Client: The target is a KTSC domain-containing protein from Gammaproteobacteria: MTDCFELSDAKLMQENGVISKVEIITEESNGYVITFLGKNGQQFYLKTQRGSIRYFKTLDSAFNTIQSLGYDVSKLVVVNKGE

The starting binder is a nanobody, numbered sequentially along its chain: EVQLLESGGGLVQAGDSLRLSCAASGRGSNLIAMGWFRQAPGKEREFVAAILSFGGITYYADSVKGRFTISRDNAKNTVYLQMNSLKPEDTAIYYCAAARIVILDLVRSREQYDYWGQGTQVTVSS

Predicted starting complex, target first:
Amino acid sequence: MTDCFELSDAKLMQENGVISKVEIITEESNGYVITFLGKNGQQFYLKTQRGSIRYFKTLDSAFNTIQSLGYDVSKLVVVNKGE
Amino acid sequence: EVQLLESGGGLVQAGDSLRLSCAASGRGSNLIAMGWFRQAPGKEREFVAAILSFGGITYYADSVKGRFTISRDNAKNTVYLQMNSLKPEDTAIYYCAAARIVILDLVRSREQYDYWGQGTQVTVSS
């Protein structure tokens, strides 16, 4: 079962300093997803209010969302898996 | 495979301007970062400038800030380096570089880049 966070959860986790890594990952034709790696080693996906993984249509929108949550984007990893 | 083709190098006088271009072609050309490194004779390849495909984010080596401007045309997969107020110490082979995986802190590191052009010579005479 994949752990997923809403925006408010992701913001709280940032404020509490419990996330070690944030990535934007391309899902090819499905767009982009945001993942978080907790300091405890668990991976979490940003989710929609309906509870599914949130897909972004552009890198700009995913990047802007991460910035709005207050994460330090200098350590952001952007992965284009290609084809 | 991604291929990078540089153009625009040449011989100029100190104080002149020059514009380099690098066009990316081939499969998987959705590149997250594109940039320029340069190598003078007897020296290691050093970072010059880079631009991300998003956010309007650019990076410059301290030695070129205020003189060089990097820009990108995402529709053409082409990056440009406008080099103004050229100095003899800018003389080098300029290499285009590109990456599909980027850690933003490490964009100045040549190890971030998987694809490299053949290089174009820039010579600035005094």

Consultant: None of these binders has been made or tested; all structures and binding effects are predictions.

Client: Does I57T in CDR2 compromise predicted binding relative to the starting design?

Consultant: Yes, it does. The binder's I57 rests against the target's helical F63, and with threonine no reliable pose emerges. A shorter, more polar side chain probably covers that aromatic ring less well.

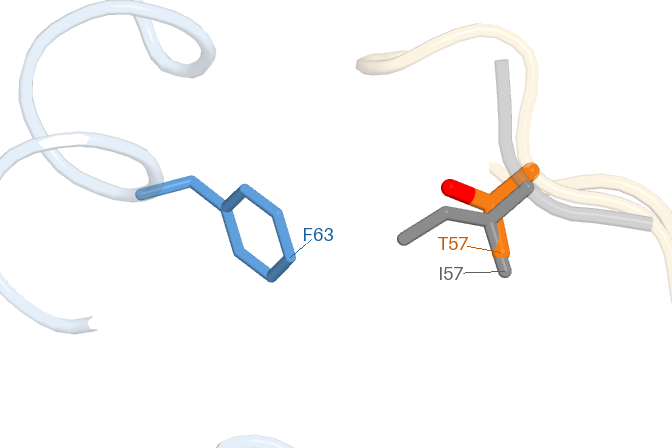
I57T beside the target's F63, with the old side chain gray, the new one orange and target residues blue. These views use one predicted model apiece and draw its polar contacts as dashes; the description keeps to bonds found in a majority of the models.

Client: Might the G55A/R100N/I101M/S109R candidate be expected to bind more poorly?

Consultant: No, it should bind better, and it becomes the best design so far. In CDR2, A55 keeps glycine's backbone hydrogen bond to the target's D60 and adds contact with its F63. In CDR3, N100 preserves the backbone pairing with target N80, and M101 still lies against target V79. Position 109 makes no lasting contact either way, while the binder's N30 stops nestling against N80. The extra cover on F63 may help, but no single mutation can take the credit.

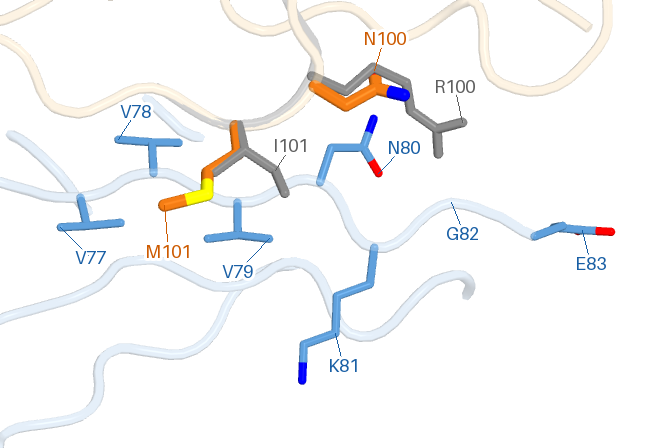
R100N and I101M alongside target residues V77 to E83.

Client: Could you tell me whether F54I loses or gains affinity relative to that design?

Consultant: It is predicted to lose a great deal. F54 in CDR2 spans the target's L59, F63 and V78, and isoleucine yields no dependable pose. The broad ring seems to bridge helix and strand in a way a smaller, branched side chain cannot.

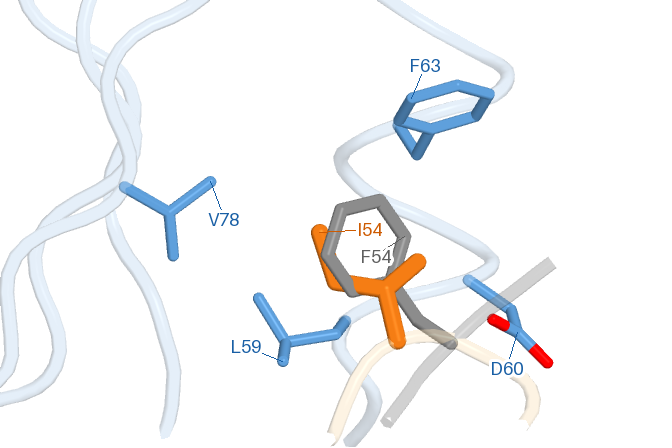
F54I with the target's L59, D60, F63 and V78.

Client: What happens to affinity when L104Y is introduced?

Consultant: Predicted affinity falls sharply. L104 in CDR3 sits against the target's S74 and L76 and pairs with the L76 backbone. With tyrosine the complex cannot be placed with confidence, perhaps because the ring is too bulky for this spot.

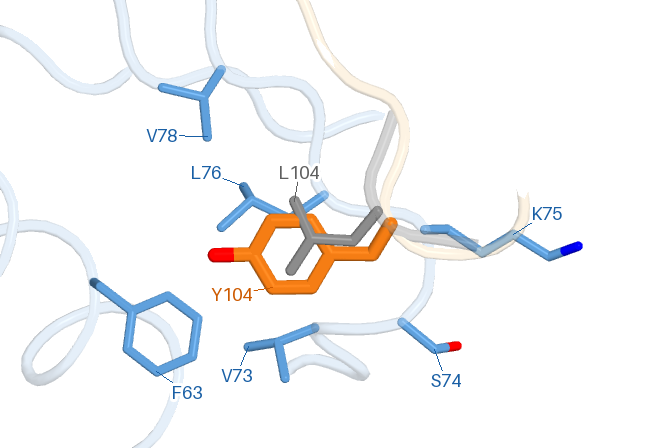
L104Y near the target's F63, V73 to L76, and V78.

Client: Does L104S compromise binding?

Consultant: Yes, severely, according to the prediction. Leucine's contacts with the target's S74 and L76 give way to an uncertain pose. Avoiding bulk is apparently not enough, since serine lacks leucine's nonpolar surface.

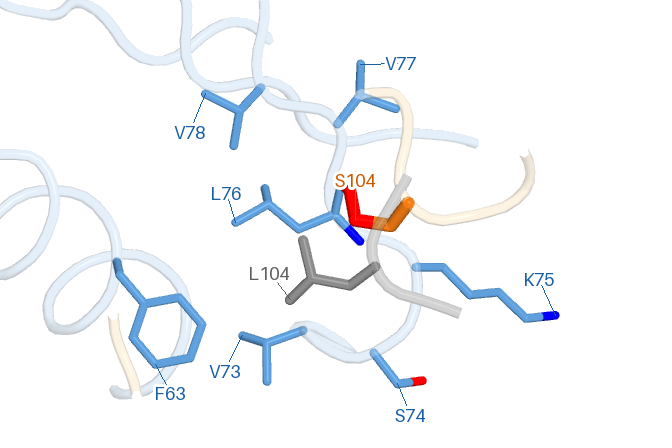
L104S near the target's F63 and V73 to V78.

Client: Might N100L be expected to bind more poorly?

Consultant: No, binding should be similar, so N100 stays. Both residues hydrogen-bond to the target's N80 backbone to backbone, which may explain why the side chain matters little. The binder's N30 regains its close contact with N80, without evident benefit.

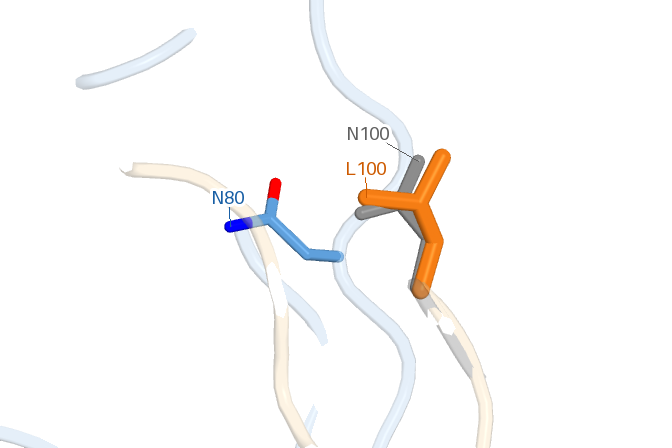
N100L beside the target's N80.

Client: Does V102M lose or gain affinity?

Consultant: It loses affinity in the prediction. This CDR3 position pairs with the backbone of the target's V78 before and after, so the contacts don't explain the loss. Valine's preference for an extended strand may contribute.

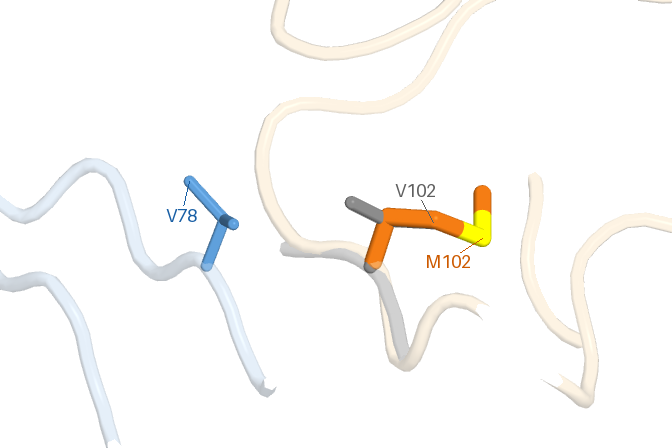
V102M beside the target's V78.

Client: What happens to affinity with I57N?

Consultant: Computed affinity drops steeply. Isoleucine's contact with the target's F63 is replaced by no trustworthy pose at all. Together with threonine, this suggests that polar side chains are poor partners for that ring.

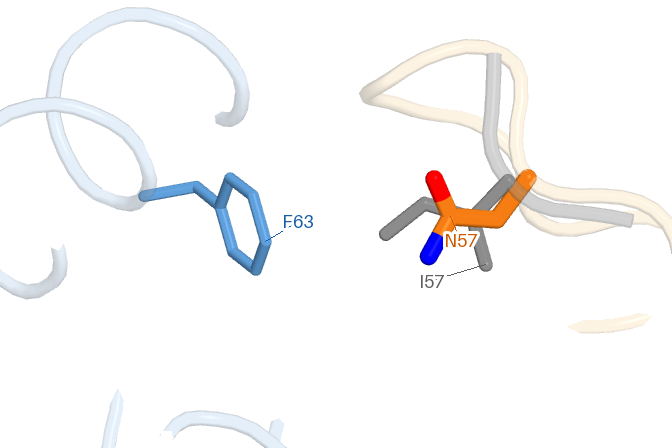
I57N beside the target's F63.

Client: Does I103T compromise binding relative to the best design so far?

Consultant: No, it is a predicted improvement and is carried forward. In CDR3, I103 touches the target's V77, whereas T103 touches both V77 and K75. Threonine keeps the branched shape that favors strands, and its hydroxyl may be more comfortable beside a lysine.

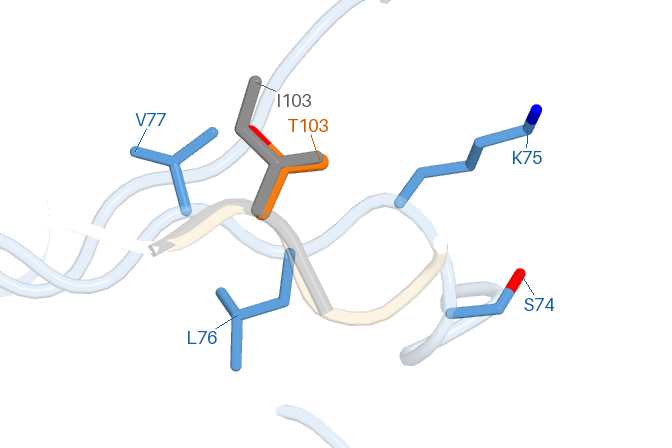
I103T alongside target residues S74 to V77.

Client: Might I57P be expected to bind more poorly?

Consultant: Yes, much poorer binding is expected. Proline makes no sustained contact with the target, so isoleucine's hold on F63 is gone. Its ring probably lacks the reach and may also distort the CDR2 backbone.

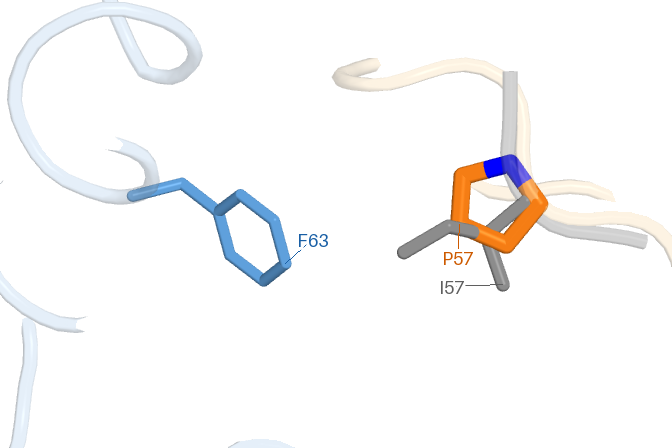
I57P beside the target's F63.

Client: Can you tell me whether S29A loses or gains affinity?

Consultant: Neither, as modelled, so S29 remains. Neither serine nor alanine at this CDR1 position keeps in contact with the target, which fits the neutral result.

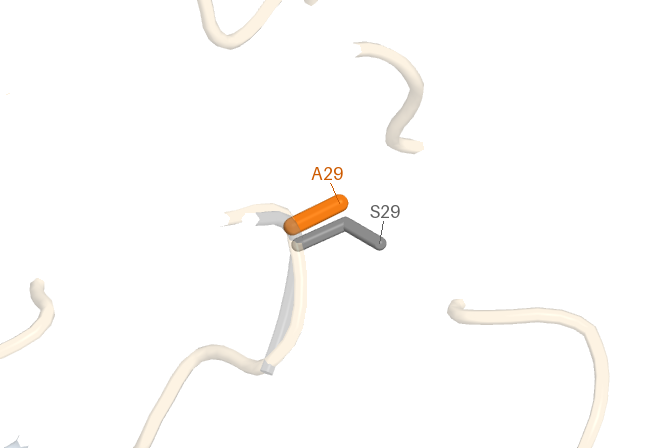
S29A, with no target residue close enough to draw.

Client: What happens to affinity when I32R is introduced?

Consultant: It is expected to fall a long way. I32 in CDR1 lies against the target's V78 and N80, and arginine leaves the pose unresolved. A long, charged side chain is probably hard to accommodate against that valine.

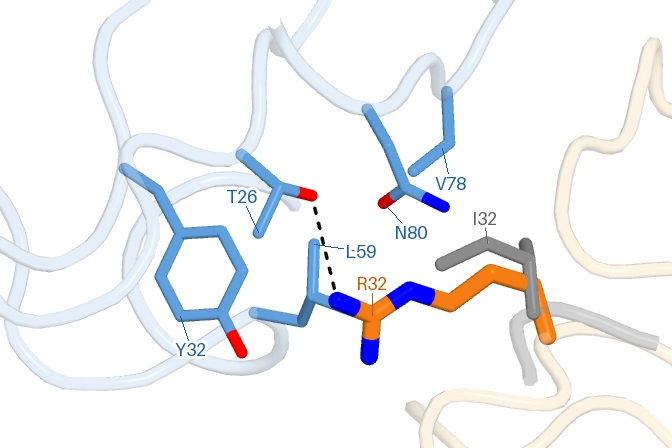
I32R among the target's T26, Y32, L59, V78 and N80.

Client: Does L104T compromise binding?

Consultant: Yes, heavily, in the prediction. Threonine keeps leucine's backbone pairing and contact with the target's L76, and adds hydrogen bonds to the target backbone from V73 to L76. However, it no longer fits closely against S74, and the binder's M101 loses a contact it has picked up with target V77. The new polar bonds apparently cannot replace leucine's nonpolar fit.

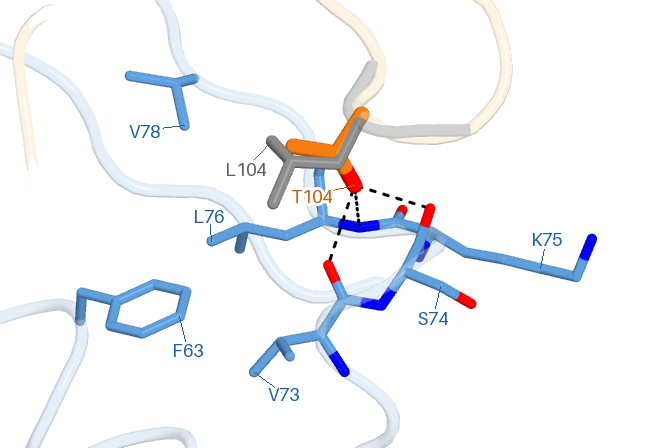
L104T near the target's F63, V73 to L76, and V78.

Client: Might L31A be expected to bind more poorly?

Consultant: No, it should bind better, and this is now the best design so far. Neither residue at this CDR1 position has a persistent target contact, so the interface offers no explanation. An indirect effect on loop shape is possible.

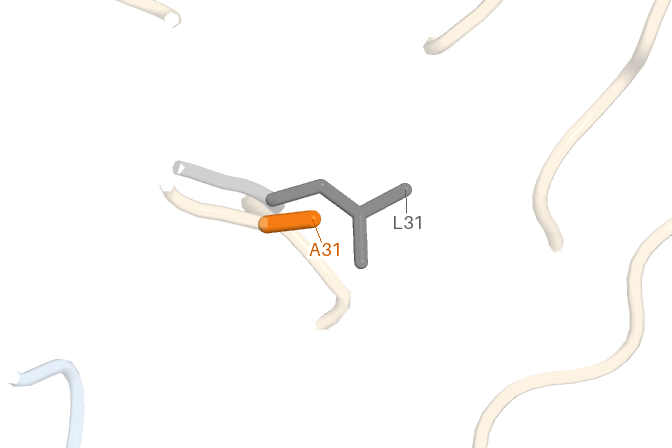
L31A, with no target residue close enough to draw.

Client: Does T103Y lose or gain affinity against that design?

Consultant: It is predicted to lose affinity. Tyrosine keeps threonine's contact with the target's V77 but not with K75, and the binder's D105 loses its salt bridge to K75. The large ring may displace that lysine.

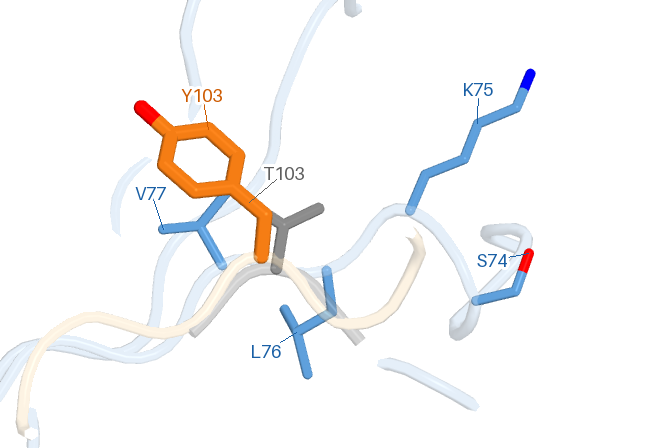
T103Y alongside target residues S74 to V77.

Client: What happens to affinity with T103N?

Consultant: Modelled affinity falls greatly. Asparagine also retains target V77 and gives up K75. The binder's D105 loses both the K75 salt bridge and its close fit against S74, while M101 parts from V77. Polarity alone seems insufficient here; threonine's compact, branched shape probably helps keep its neighbors aligned.

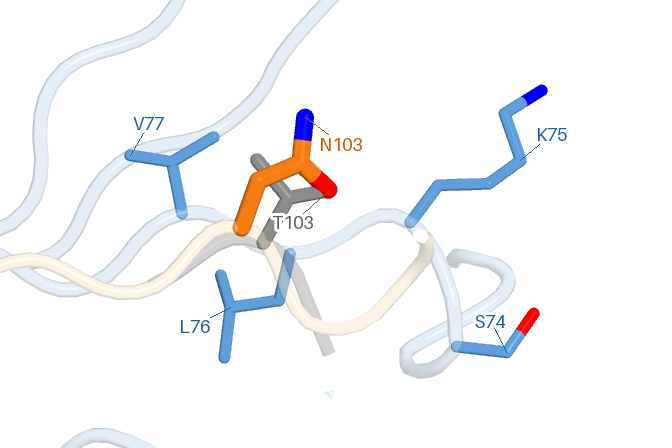
T103N alongside target residues S74 to V77.

Client: Does A55R/N100V/M101L/L104I compromise binding?

Consultant: Yes, the predicted loss is large. R55 keeps alanine's contacts with the target's D60 and F63 and adds a hydrogen bond to its N64. V100, L101 and I104 preserve their predecessors' contacts along the target's S74 to N80 stretch, and the binder's N30 settles against N80 again. However, the binder's I57 comes away from F63. That may matter, though the blame cannot be assigned to one mutation.

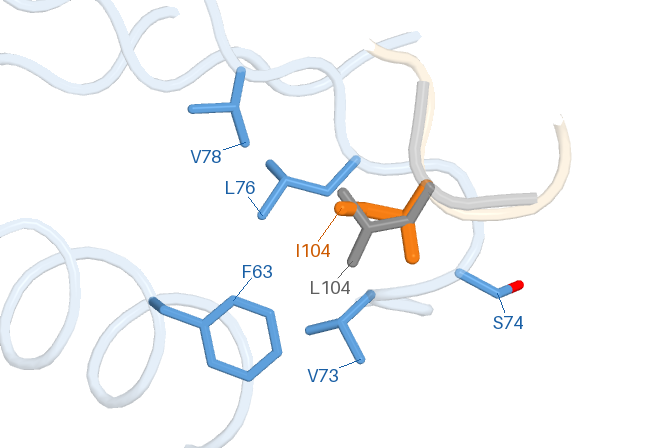
L104I near the target's F63, V73, S74, L76 and V78.

Client: Might R27H/N30Q/F54L/V102L be expected to bind more poorly?

Consultant: Yes, far poorer binding is expected. H27 leans on the target's E83, which arginine only grazes, and the binder's I32 gains contact with target V79. Q30 and L102 keep the backbone bonds to target N80 and V78. L54 still touches target L59 and F63 but trades V78 for D60, and the binder's A55 and I57 both leave F63. A loosened hydrophobic cluster is a plausible cause, although these mutations are not separated.

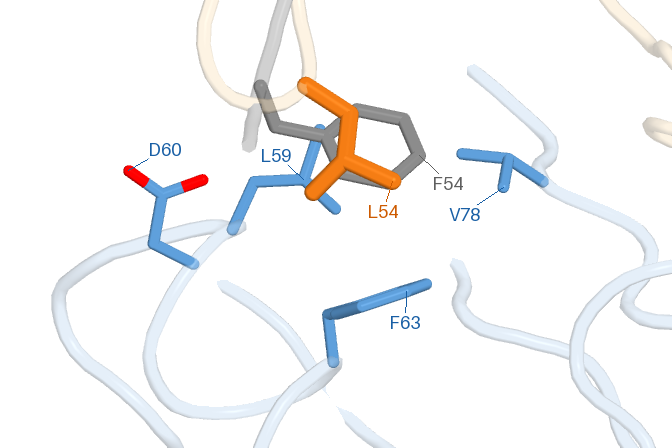
F54L with the target's L59, D60, F63 and V78.

Client: Could you tell me whether G28S/S53T/F54L/T103L loses or gains affinity?

Consultant: It loses heavily in the prediction, with no credible pose. Beforehand, the binder's G28 and S53 only brush the target's E28 and L59, respectively, while F54 covers the hydrophobic patch and T103 meets target K75 and V77. Losing the ring at 54 would fit the earlier results, but any of these mutations could contribute.

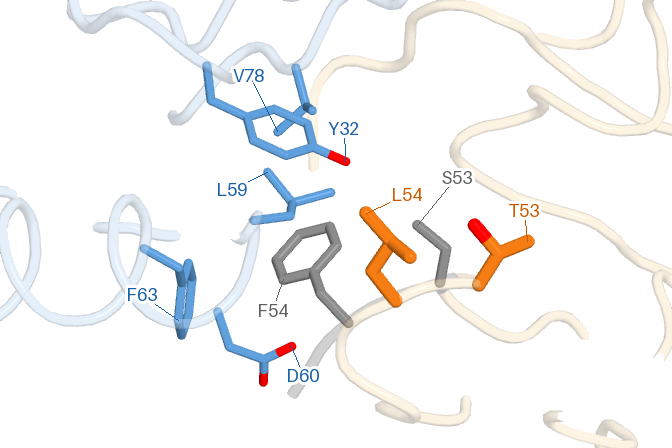
F54L and S53T laid onto the earlier design's pose, with the target's Y32, L59, D60, F63 and V78.

Client: Which design comes out best overall?

Consultant: The one carrying L31A/G55A/R100N/I101M/I103T/S109R. It is predicted to bind far better than the start, with moderate confidence in the modelled interface.

Its sequence is: EVQLLESGGGLVQAGDSLRLSCAASGRGSNAIAMGWFRQAPGKEREFVAAILSFAGITYYADSVKGRFTISRDNAKNTVYLQMNSLKPEDTAIYYCAAANMVTLDLVRRREQYDYWGQGTQVTVSS

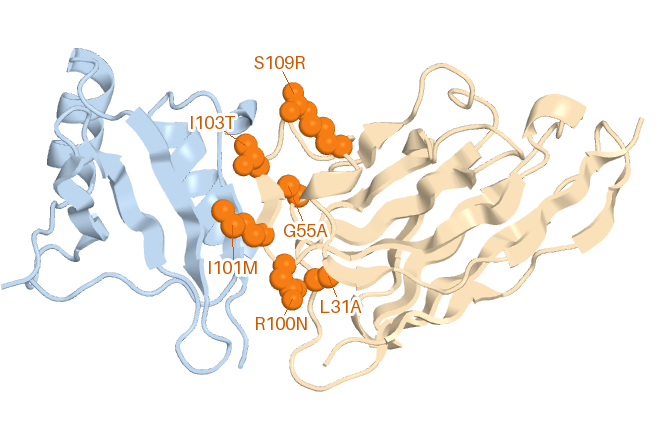
The final complex, with the target pale blue, the binder pale orange and side chains that differ from the start as orange spheres.

Client: What does this target want from a binder?

Consultant: The predictions favor a CDR3 that runs along the target's S74 to N80 stretch, pairing backbones through binder positions 100, 102, 104 and 105. Position 100 accepts asparagine or leucine, M101 covers target V77 and V79, and 102 prefers valine to methionine. Compact, branched threonine does best at 103, beside the salt bridge from D105 to target K75. Leucine is favored at 104.

They also favor nonpolar cover for the target's L59, F63 and V78, supplied by the binder's aromatic F54 and aliphatic I32 and I57, with A55 touching F63 and hydrogen-bonding to target D60. The binder's N30 adds a backbone hydrogen bond to target N80, and alanine is preferred to leucine at 31 for unclear reasons.

On the binder, the predictions argue against arginine at 32, giving up the ring at 54, polar residues or proline at 57, tyrosine or asparagine at 103, and bulky aromatic or small polar residues at 104. Extra hydrogen bonds do not appear to compensate for a poorer hydrophobic fit.